The target was a response regulator receiver protein from Bacteroidota.

Target sequence: MSNTKSKEQLNVLLVGNNPIDLSRTEAGLGQIQNHQVTIETAFDLTSILNRLSKFRPNFILLDDNLGSTGLRLIVQALQEHRKTKDIPVTVLKNSNYIDTINVGVMNYVLKHAITGEVLYTAFMNSLKFKRTQQYLQQAYRKRRGQFMRMVRFQD

Starting minibinder sequence: DYHEAIRRAKGSDEGLRSFIREVFKRNPGDTRNQVLHKIFRIADEHGVDLRRVADLFLDVLEERERS

The two are predicted to dock like this:
């Protein structure tokens, strides 16, 4: 096992309610070699909040088997919650669930295409966008030169 | 579509500002974040530096706030 100080941590909160799908995703995450991967699972908002008391994810995966209503509610709550609003979210999409597009996340991975490489690419793209949004917020504050509250671009 | 517009625009800062204004104009019901995400995704696909795009996006926001 590599020294954890020589590898970056990939702390994944994996949310879904089908143990077969969760197991496949966990296997895919286990293929990632560039990071020390730690996985916590949850199945609804209550269990997500319980995990967040002791676990600090830097990547959140939502399985679309939660249903489009469940996904929308969870994404809304994650975007509003101080501990998770800045954590990138990706949806694991079954090709049969076309209506998950409007849940407020940009990143999707098809379940039948899950590999470590695909999941790692989704993580790295999410980090790139998050870091650019952080830069924009900092630059916005500098231009204003004011002691106003920090403004998020969501509302 | 936006791919041809950004291809022409990415050679100059004013070109990119015009592109950003067009995305706002074409999407009047979008929030700032929705417009930003469209612009970042399109710019990233065309190899445009996202920090440069973020700075130019702020230029356009300032214009819109004065109007």
């Amino acid at each position: 096992m590599s020294n954890t100080k020589s590898k970056e941590q990939l702390n994944v909160l994996l949310v879904g309610n089908n143990p077969i799908d969760l197991s496949r995703t966990e296997a895919g995450l286990g293929q990632i070699q560039n990071h020390q991967v730690t996985i916590e699972t949850a199945f609804d908002l209550t269990s997500i909040l319980n995990r967040l008391s002791k676990f600090r994810p830097n990547f959140i995966l939502l399985d679309d088997n939660l249903g489009s209503t469940g996904l929308r509610l969870i994404v809304q709550a994650l975007q509003e919650h101080r501990k998770t609003k800045d954590i990138p979210v990706t949806v694991l999409k079954n090709s049969n669930y076309i209506d998950t597009i409007n849940v407020g996340v940009m990143n999707y991975v098809l379940k039948h295409a899950i590999t470590g490489e695909v999941l790692y690419t989704a993580f790295m793209n999410s980090l790139k966008f998050k870091r650019t949004q952080q830069y924009l917020q900092q630059a916005y504050r500098k231009r204003r030169g004011q002691f106003m509250r920090m403004v998020r671009f969501q509302d | 579509d936006y791919h041809e517009a950004i291809r022409r625009a990415k050679g100059s800062d004013e070109g990119l500002r015009s592109f950003i204004r067009e995305v706002f104009k074409r999407n009047p019901g979008d929030t700032r974040n929705q417009v930003l995400h469209k612009i970042f995704r399109i710019a990233d696909e065309h190899g445009v530096d996202l920090r440069r795009v973020a700075d130019l996006f702020l230029d356009v926001l300032e214009e819109r706030e004065r109007s």

All structures and binding outcomes described here were predicted computationally, not measured.

The first mutant changed binder Asp59 to Glu and Glu62 to Gly, two helix 4 residues that formed salt bridges with target Arg143. The pair was predicted to impair binding, and the starting design remained the parent sequence. The mutant could not be placed reliably on the target. Glycine removed a charge and may have loosened the helix, although the longer acid at position 59 could also have contributed.

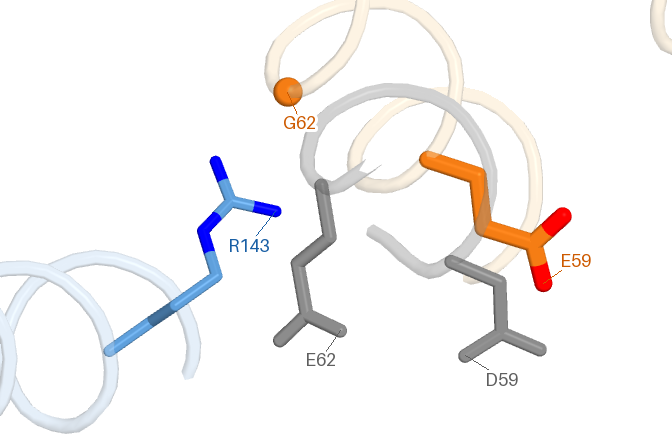
Asp59 to Glu and Glu62 to Gly beside target Arg143, with old side chains gray, new ones orange and target residues blue. Here and below, any dashes link polar atoms that lie close in one sampled model; the text counts only contacts that most of the models share.

Binder Arg51 to Met and Leu58 to His also lay in helix 4. Arg51 had rested against target Tyr135, while Leu58 sat among target Leu136, Ala139, Tyr140 and Arg143. The calculation disfavored this mutant and gave no dependable structure of the complex. A polar imidazole was probably a poor substitute for leucine on that largely nonpolar patch.

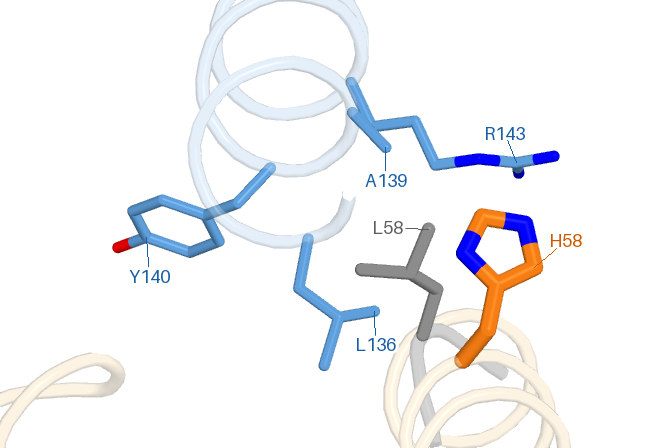
Leu58 to His among target Leu136, Ala139, Tyr140 and Arg143.

The next mutant combined Phe40 to Tyr in binder helix 3 with Leu50 to Lys in helix 4. Both old residues touched target Thr132, and the leucine also met target Lys128 and Phe129. The combination was predicted to be deleterious. Its contacts were uncertain, but the new lysine may have been repelled by target Lys128 and Arg131.

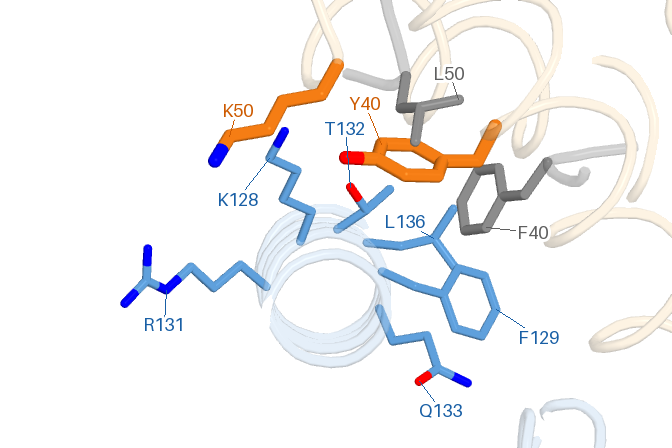
Phe40 to Tyr and Leu50 to Lys near target Lys128, Phe129, Arg131 and Thr132.

Ala54 to Val, Leu58 to Glu and Glu62 to Trp were made together along binder helix 4. Ala54 had lain against target Tyr135 and Leu136, Leu58 had covered the adjoining nonpolar patch, and Glu62 had paired with target Arg143. Binding was predicted to be severely impaired, and no clear binding mode emerged. Plausible causes were crowding at position 54, a buried charge at 58 and the lost salt bridge at 62.

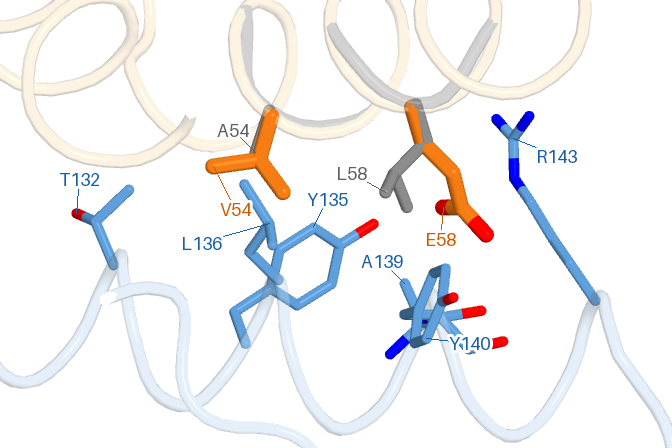
Leu58 to Glu and Ala54 to Val, overlaid on the parent pose near target Tyr135, Leu136, Tyr140 and Arg143.

Another mutant changed binder Leu58 to Tyr and Glu62 to Tyr, replacing residues that both contacted target Arg143. It was strongly disfavored by the calculation, which left its position on the target unresolved. The site around target Leu136 and Ala139 may have been too tight for an aromatic ring, and tyrosine at 62 could not supply the acid's charge.

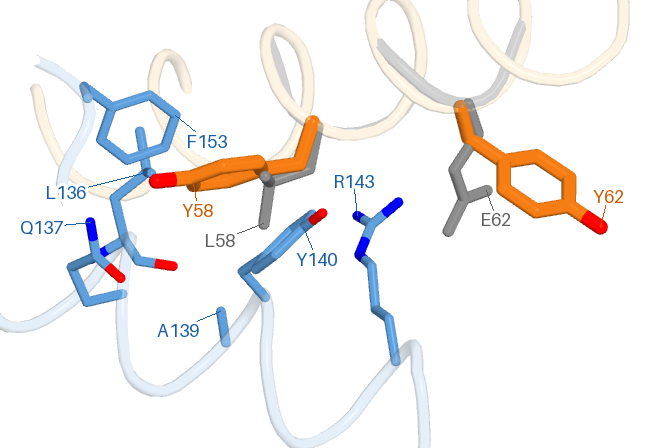
Leu58 to Tyr and Glu62 to Tyr, overlaid on the parent pose near target Leu136, Ala139, Tyr140 and Arg143.

In binder helix 3, His37 to Gln was paired with Phe40 to Gln. The histidine had touched target Met106 and hydrogen-bonded to target Gln133, and the phenylalanine had leaned on target Thr132. These mutations were predicted to be about neutral and were not kept. Gln37 retained the methionine contact without the hydrogen bond, while Gln40 only grazed the target. This suggested that neither original ring contributed much.

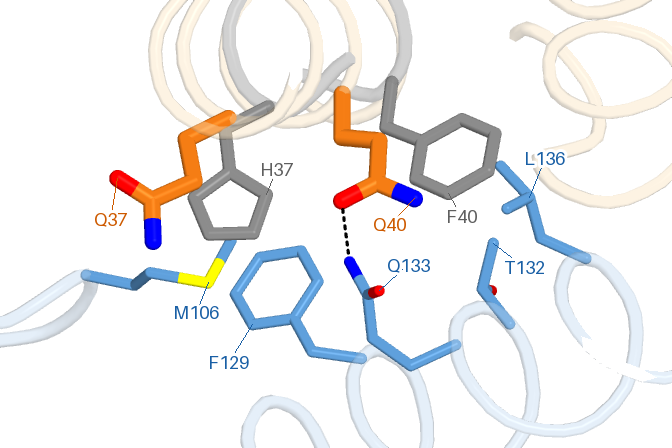
Phe40 to Gln and His37 to Gln near target Met106, Phe129, Thr132 and Gln133.

Binder Arg32 to Met, Phe57 to Ile and Glu65 to Tyr spanned both interface helices. Arg32 had brushed target Tyr140 and Phe153, Phe57 had contacted target Leu136, and Glu65 had formed a salt bridge with target Arg144. The set was predicted to impair binding. No trustworthy complex was available to explain why, though isoleucine may have covered the target leucine less well than phenylalanine.

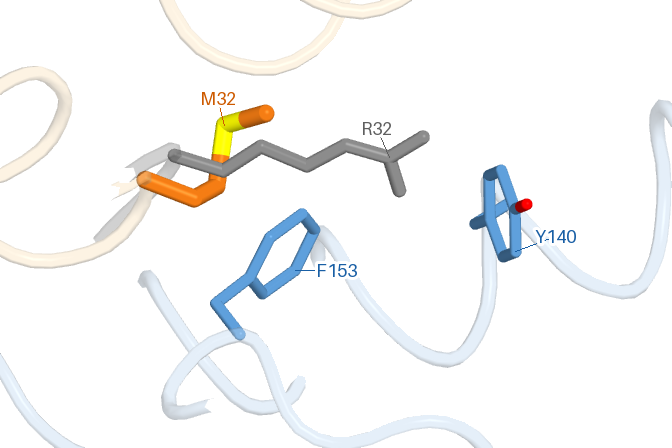
Arg32 to Met, overlaid on the parent pose beside target Tyr140 and Phe153.

The following mutant carried Arg32 to His, Asn33 to Trp and Ala54 to Leu. In the parent sequence, Arg32 only skimmed the target, Asn33 made no lasting contact, and Ala54 sat against target Tyr135 and Leu136. The predicted effect was strongly deleterious, with no well-defined complex. Leucine may have overfilled the alanine's space, as suspected for valine, but the bulky tryptophan was another candidate.

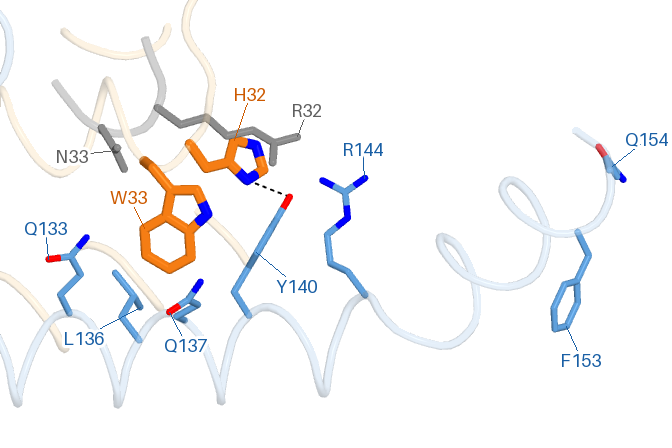
Asn33 to Trp and Arg32 to His near target Gln133, Gln137, Tyr140 and Phe153.

Binder Asn33 to Thr was then combined with His37 to Phe and Arg51 to Trp. Asn33 had no regular partner, His37 met target Met106 and Gln133, and Arg51 lay along target Tyr135. The calculation heavily disfavored this mutant. It yielded no reliable contacts, so the cause could not be traced to any one mutation.

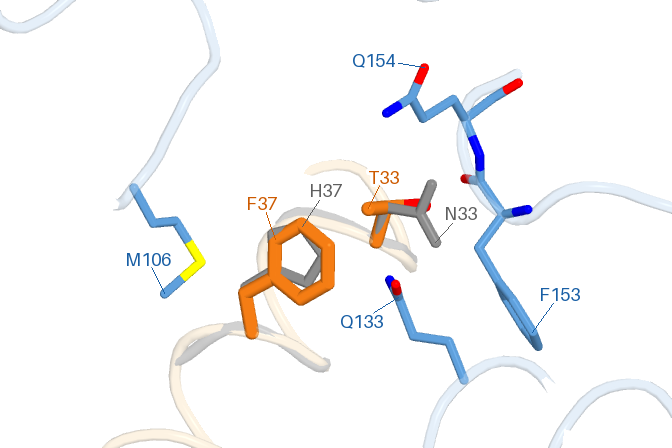
His37 to Phe and Asn33 to Thr, overlaid on the parent pose near target Met106 and Gln133.

Next came His37 to Trp, Phe40 to Val and Glu65 to Phe. Binder His37 had contacted target Met106 and Gln133, Phe40 had touched target Thr132, and Glu65 had paired with target Arg144. Together the mutations were predicted to improve binding greatly, and this mutant became the parent sequence.

Trp37 hydrogen-bonded to the backbone of target Met106 and lay against that residue and target Asn107, Asn125 and Phe129. Val40 kept the contact with target Thr132, whereas Phe65 found no stable partner. The binder shifted, so that its Asn33 hydrogen-bonded to target Gln133, Leu36 reached target Phe129 and Arg41 reached target Asn125, while Leu50 lost its close packing. The indole, a broad ring with a hydrogen-bond donor, was a likely source of the gain, perhaps helped by the smaller valine, but no mutant separated their effects.

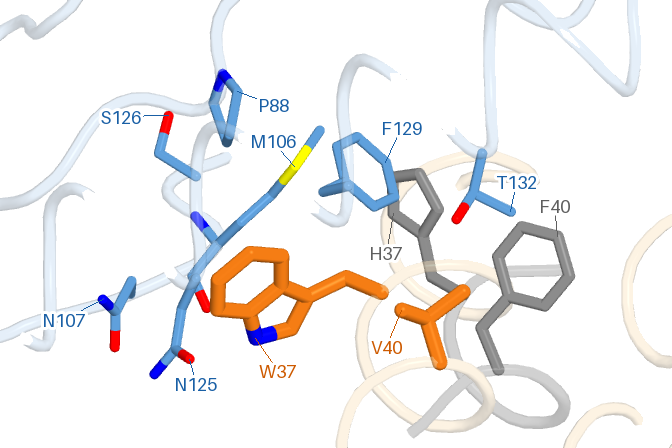
His37 to Trp and Phe40 to Val with target Met106, Asn107, Asn125, Phe129 and Thr132.

On this parent sequence, Arg41 to Phe, Glu62 to Lys and Phe65 to Asn were introduced. Arg41 had hydrogen-bonded to target Asn125, Glu62 had formed a salt bridge with target Arg143, and Phe65 had been unengaged. A large impairment of binding was predicted, and the mutant had no settled placement. Reversing the charge beside the target arginine was a likely contributor.

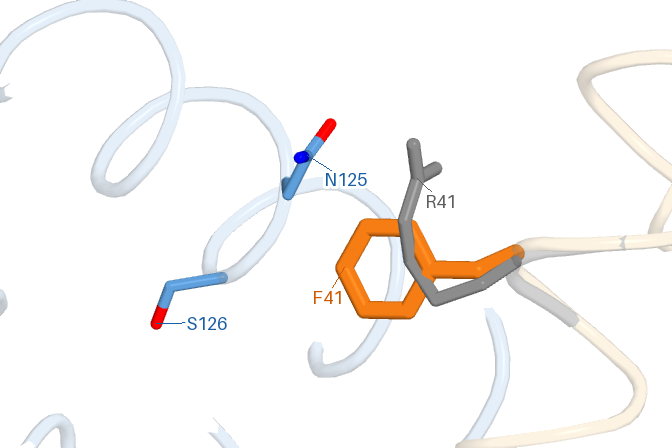
Arg41 to Phe, overlaid on the parent pose beside target Asn125 and Ser126.

Binder Gln34 to Tyr and Trp37 to Thr altered helix 3 where it faced a target loop. Gln34 had lightly touched target Gly104, Val105 and Met106, and Trp37 had reached from that loop to target Asn125 and Phe129. The mutant was disfavored by the calculation. The binder moved, with Tyr34 meeting target Ile101 and Asn102, and Thr37 meeting target Ile101 and Met106. Binder Arg32 and Arg41 gained hydrogen bonds, but Asn33, Leu36 and Val40 lost contacts with the target helix. Threonine was probably too small to span loop and helix.

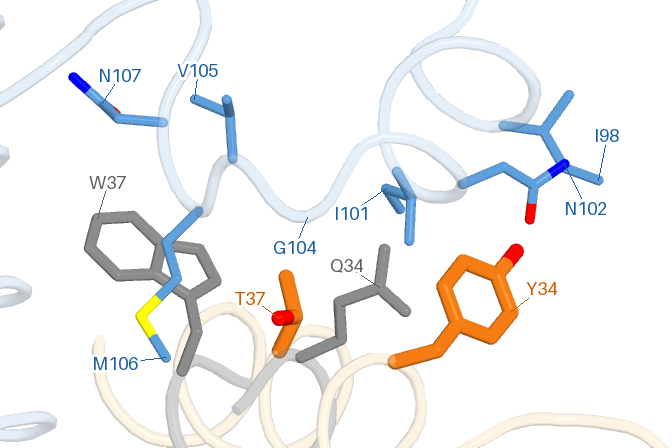
Trp37 to Thr and Gln34 to Tyr near target Ile101, Asn102, Gly104 and Met106.

Trp37 to Val with Ala54 to Met replaced the binder's indole beside target Met106 and its methyl group against target Tyr135 and Leu136. This was predicted to be highly deleterious, and no credible arrangement of the complex resulted. Valine lacked the indole's reach and hydrogen bond, and methionine may have crowded the target helix.

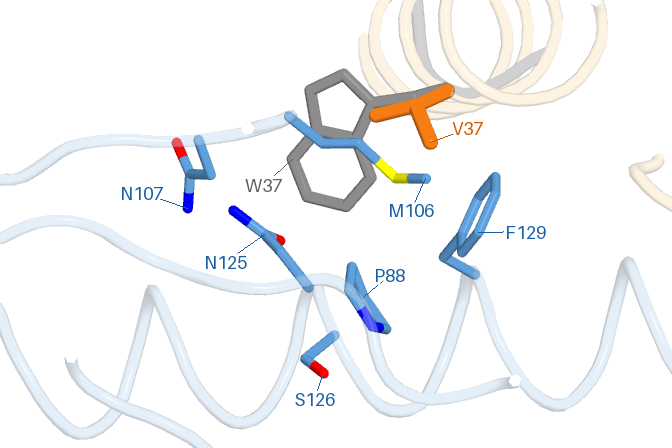
Trp37 to Val, overlaid on the parent pose among target Pro88, Met106, Asn125 and Phe129.

Binder Gln34 to Phe and Arg66 to Leu involved peripheral residues: Gln34 grazed the target loop, and Arg66, in helix 4, had no consistent contact. The calculation was essentially indifferent, and the parent sequence was retained. Phe34 settled against target Met106 and binder Val40 gained contact with target Phe129, while Leu66 stayed free. Extra nonpolar surface at these edges apparently added little.

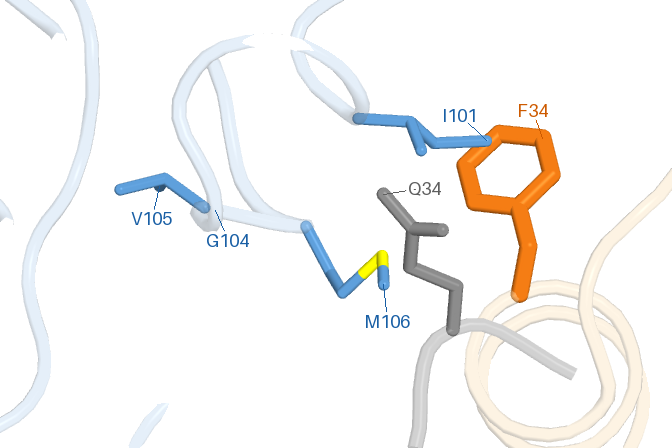
Gln34 to Phe beside target Ile101, Gly104, Val105 and Met106.

Another pairing was Arg41 to Ile with Leu50 to Tyr. Binder Arg41 had touched and hydrogen-bonded to target Asn125, while Leu50 now scarcely reached target Lys128 and Thr132. The mutations were predicted to be beneficial, and both entered the parent sequence. Ile41 stayed against target Asn125 without the hydrogen bond, and Tyr50 contacted target Arg131, Thr132 and Tyr135. Binder Gln34 gained packing with target Gly104 and a hydrogen bond to the backbone of target Val105, and Trp37 added target Ser126. The longer tyrosine plausibly filled a gap left by the earlier shift, although isoleucine may have shared the credit.

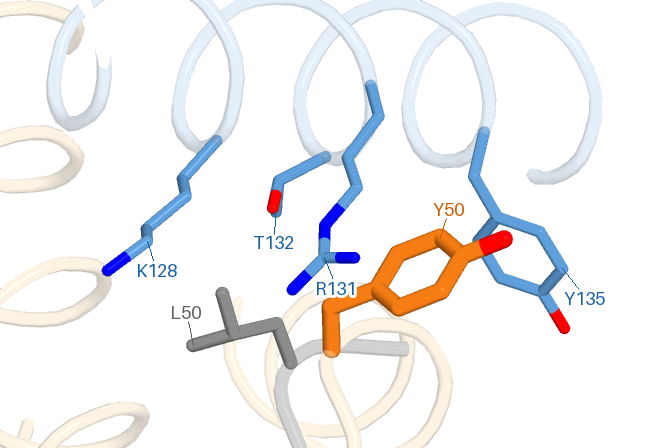
Leu50 to Tyr with target Lys128, Arg131, Thr132 and Tyr135.

Ile41 to His and Tyr50 to Glu revisited those binder positions, where the isoleucine touched target Asn125 and the tyrosine lay across target Arg131, Thr132 and Tyr135. The calculation strongly disfavored the change. His41 hydrogen-bonded to target Asn125, and Glu50 formed a salt bridge with target Arg131 but no longer met target Thr132. Binder Asp44 lost its own bridge to that arginine, Gln34 lost target Gly104, and Leu36 lost target Leu136. The new polar pairs seemingly could not repay the lost packing, and the two acids may have competed for one partner.

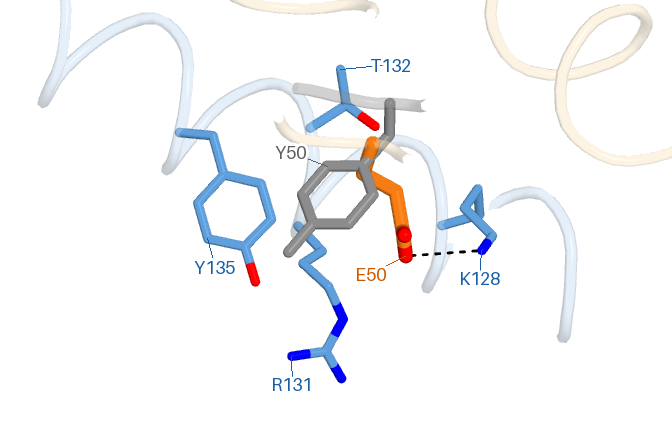
Tyr50 to Glu with target Lys128, Arg131, Thr132 and Tyr135.

The best design carried His37 to Trp, Phe40 to Val, Arg41 to Ile, Leu50 to Tyr and Glu65 to Phe. It was predicted to bind far better than the starting design, and its interface was modelled with confidence.

Final sequence: DYHEAIRRAKGSDEGLRSFIREVFKRNPGDTRNQVLWKIVIIADEHGVDYRRVADLFLDVLEERFRS

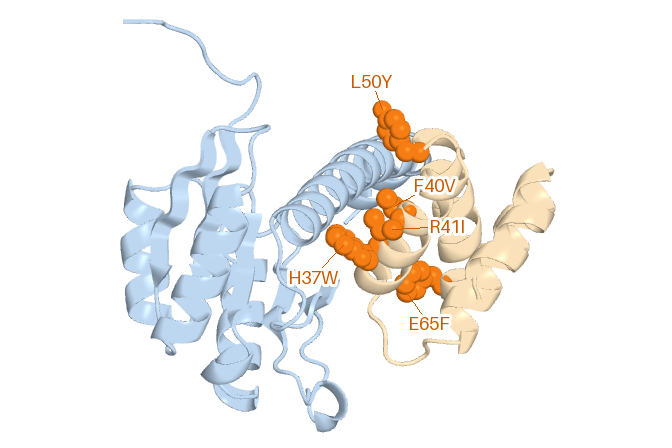
The final complex, with the target pale blue, the binder pale orange and side chains that differ from the start as orange spheres.

Overall, the predictions favored a binder that laid two helices along the target helix from Asn125 to Arg144 and also reached the loop around target Met106. Because mutations were always combined, the preferences at single positions were inferred. On binder helix 3, the favored set was tryptophan at 37, bridging loop and helix with a hydrogen bond to the target backbone, supported by aliphatic residues at 36, 40 and 41. Binder Asn33 and Gln34 added hydrogen bonds, and Asp44 paired with target Lys128 and Arg131. On helix 4, the predictions favored tyrosine at 50, a small residue at 54, Phe57 and Leu58 over target Leu136, and acids at 59 and 62 facing target Arg143. They disfavored mutants that replaced Trp37 with a small residue, put either charge at 50, enlarged Ala54, placed polar or aromatic groups at 58, or removed the acid at 62.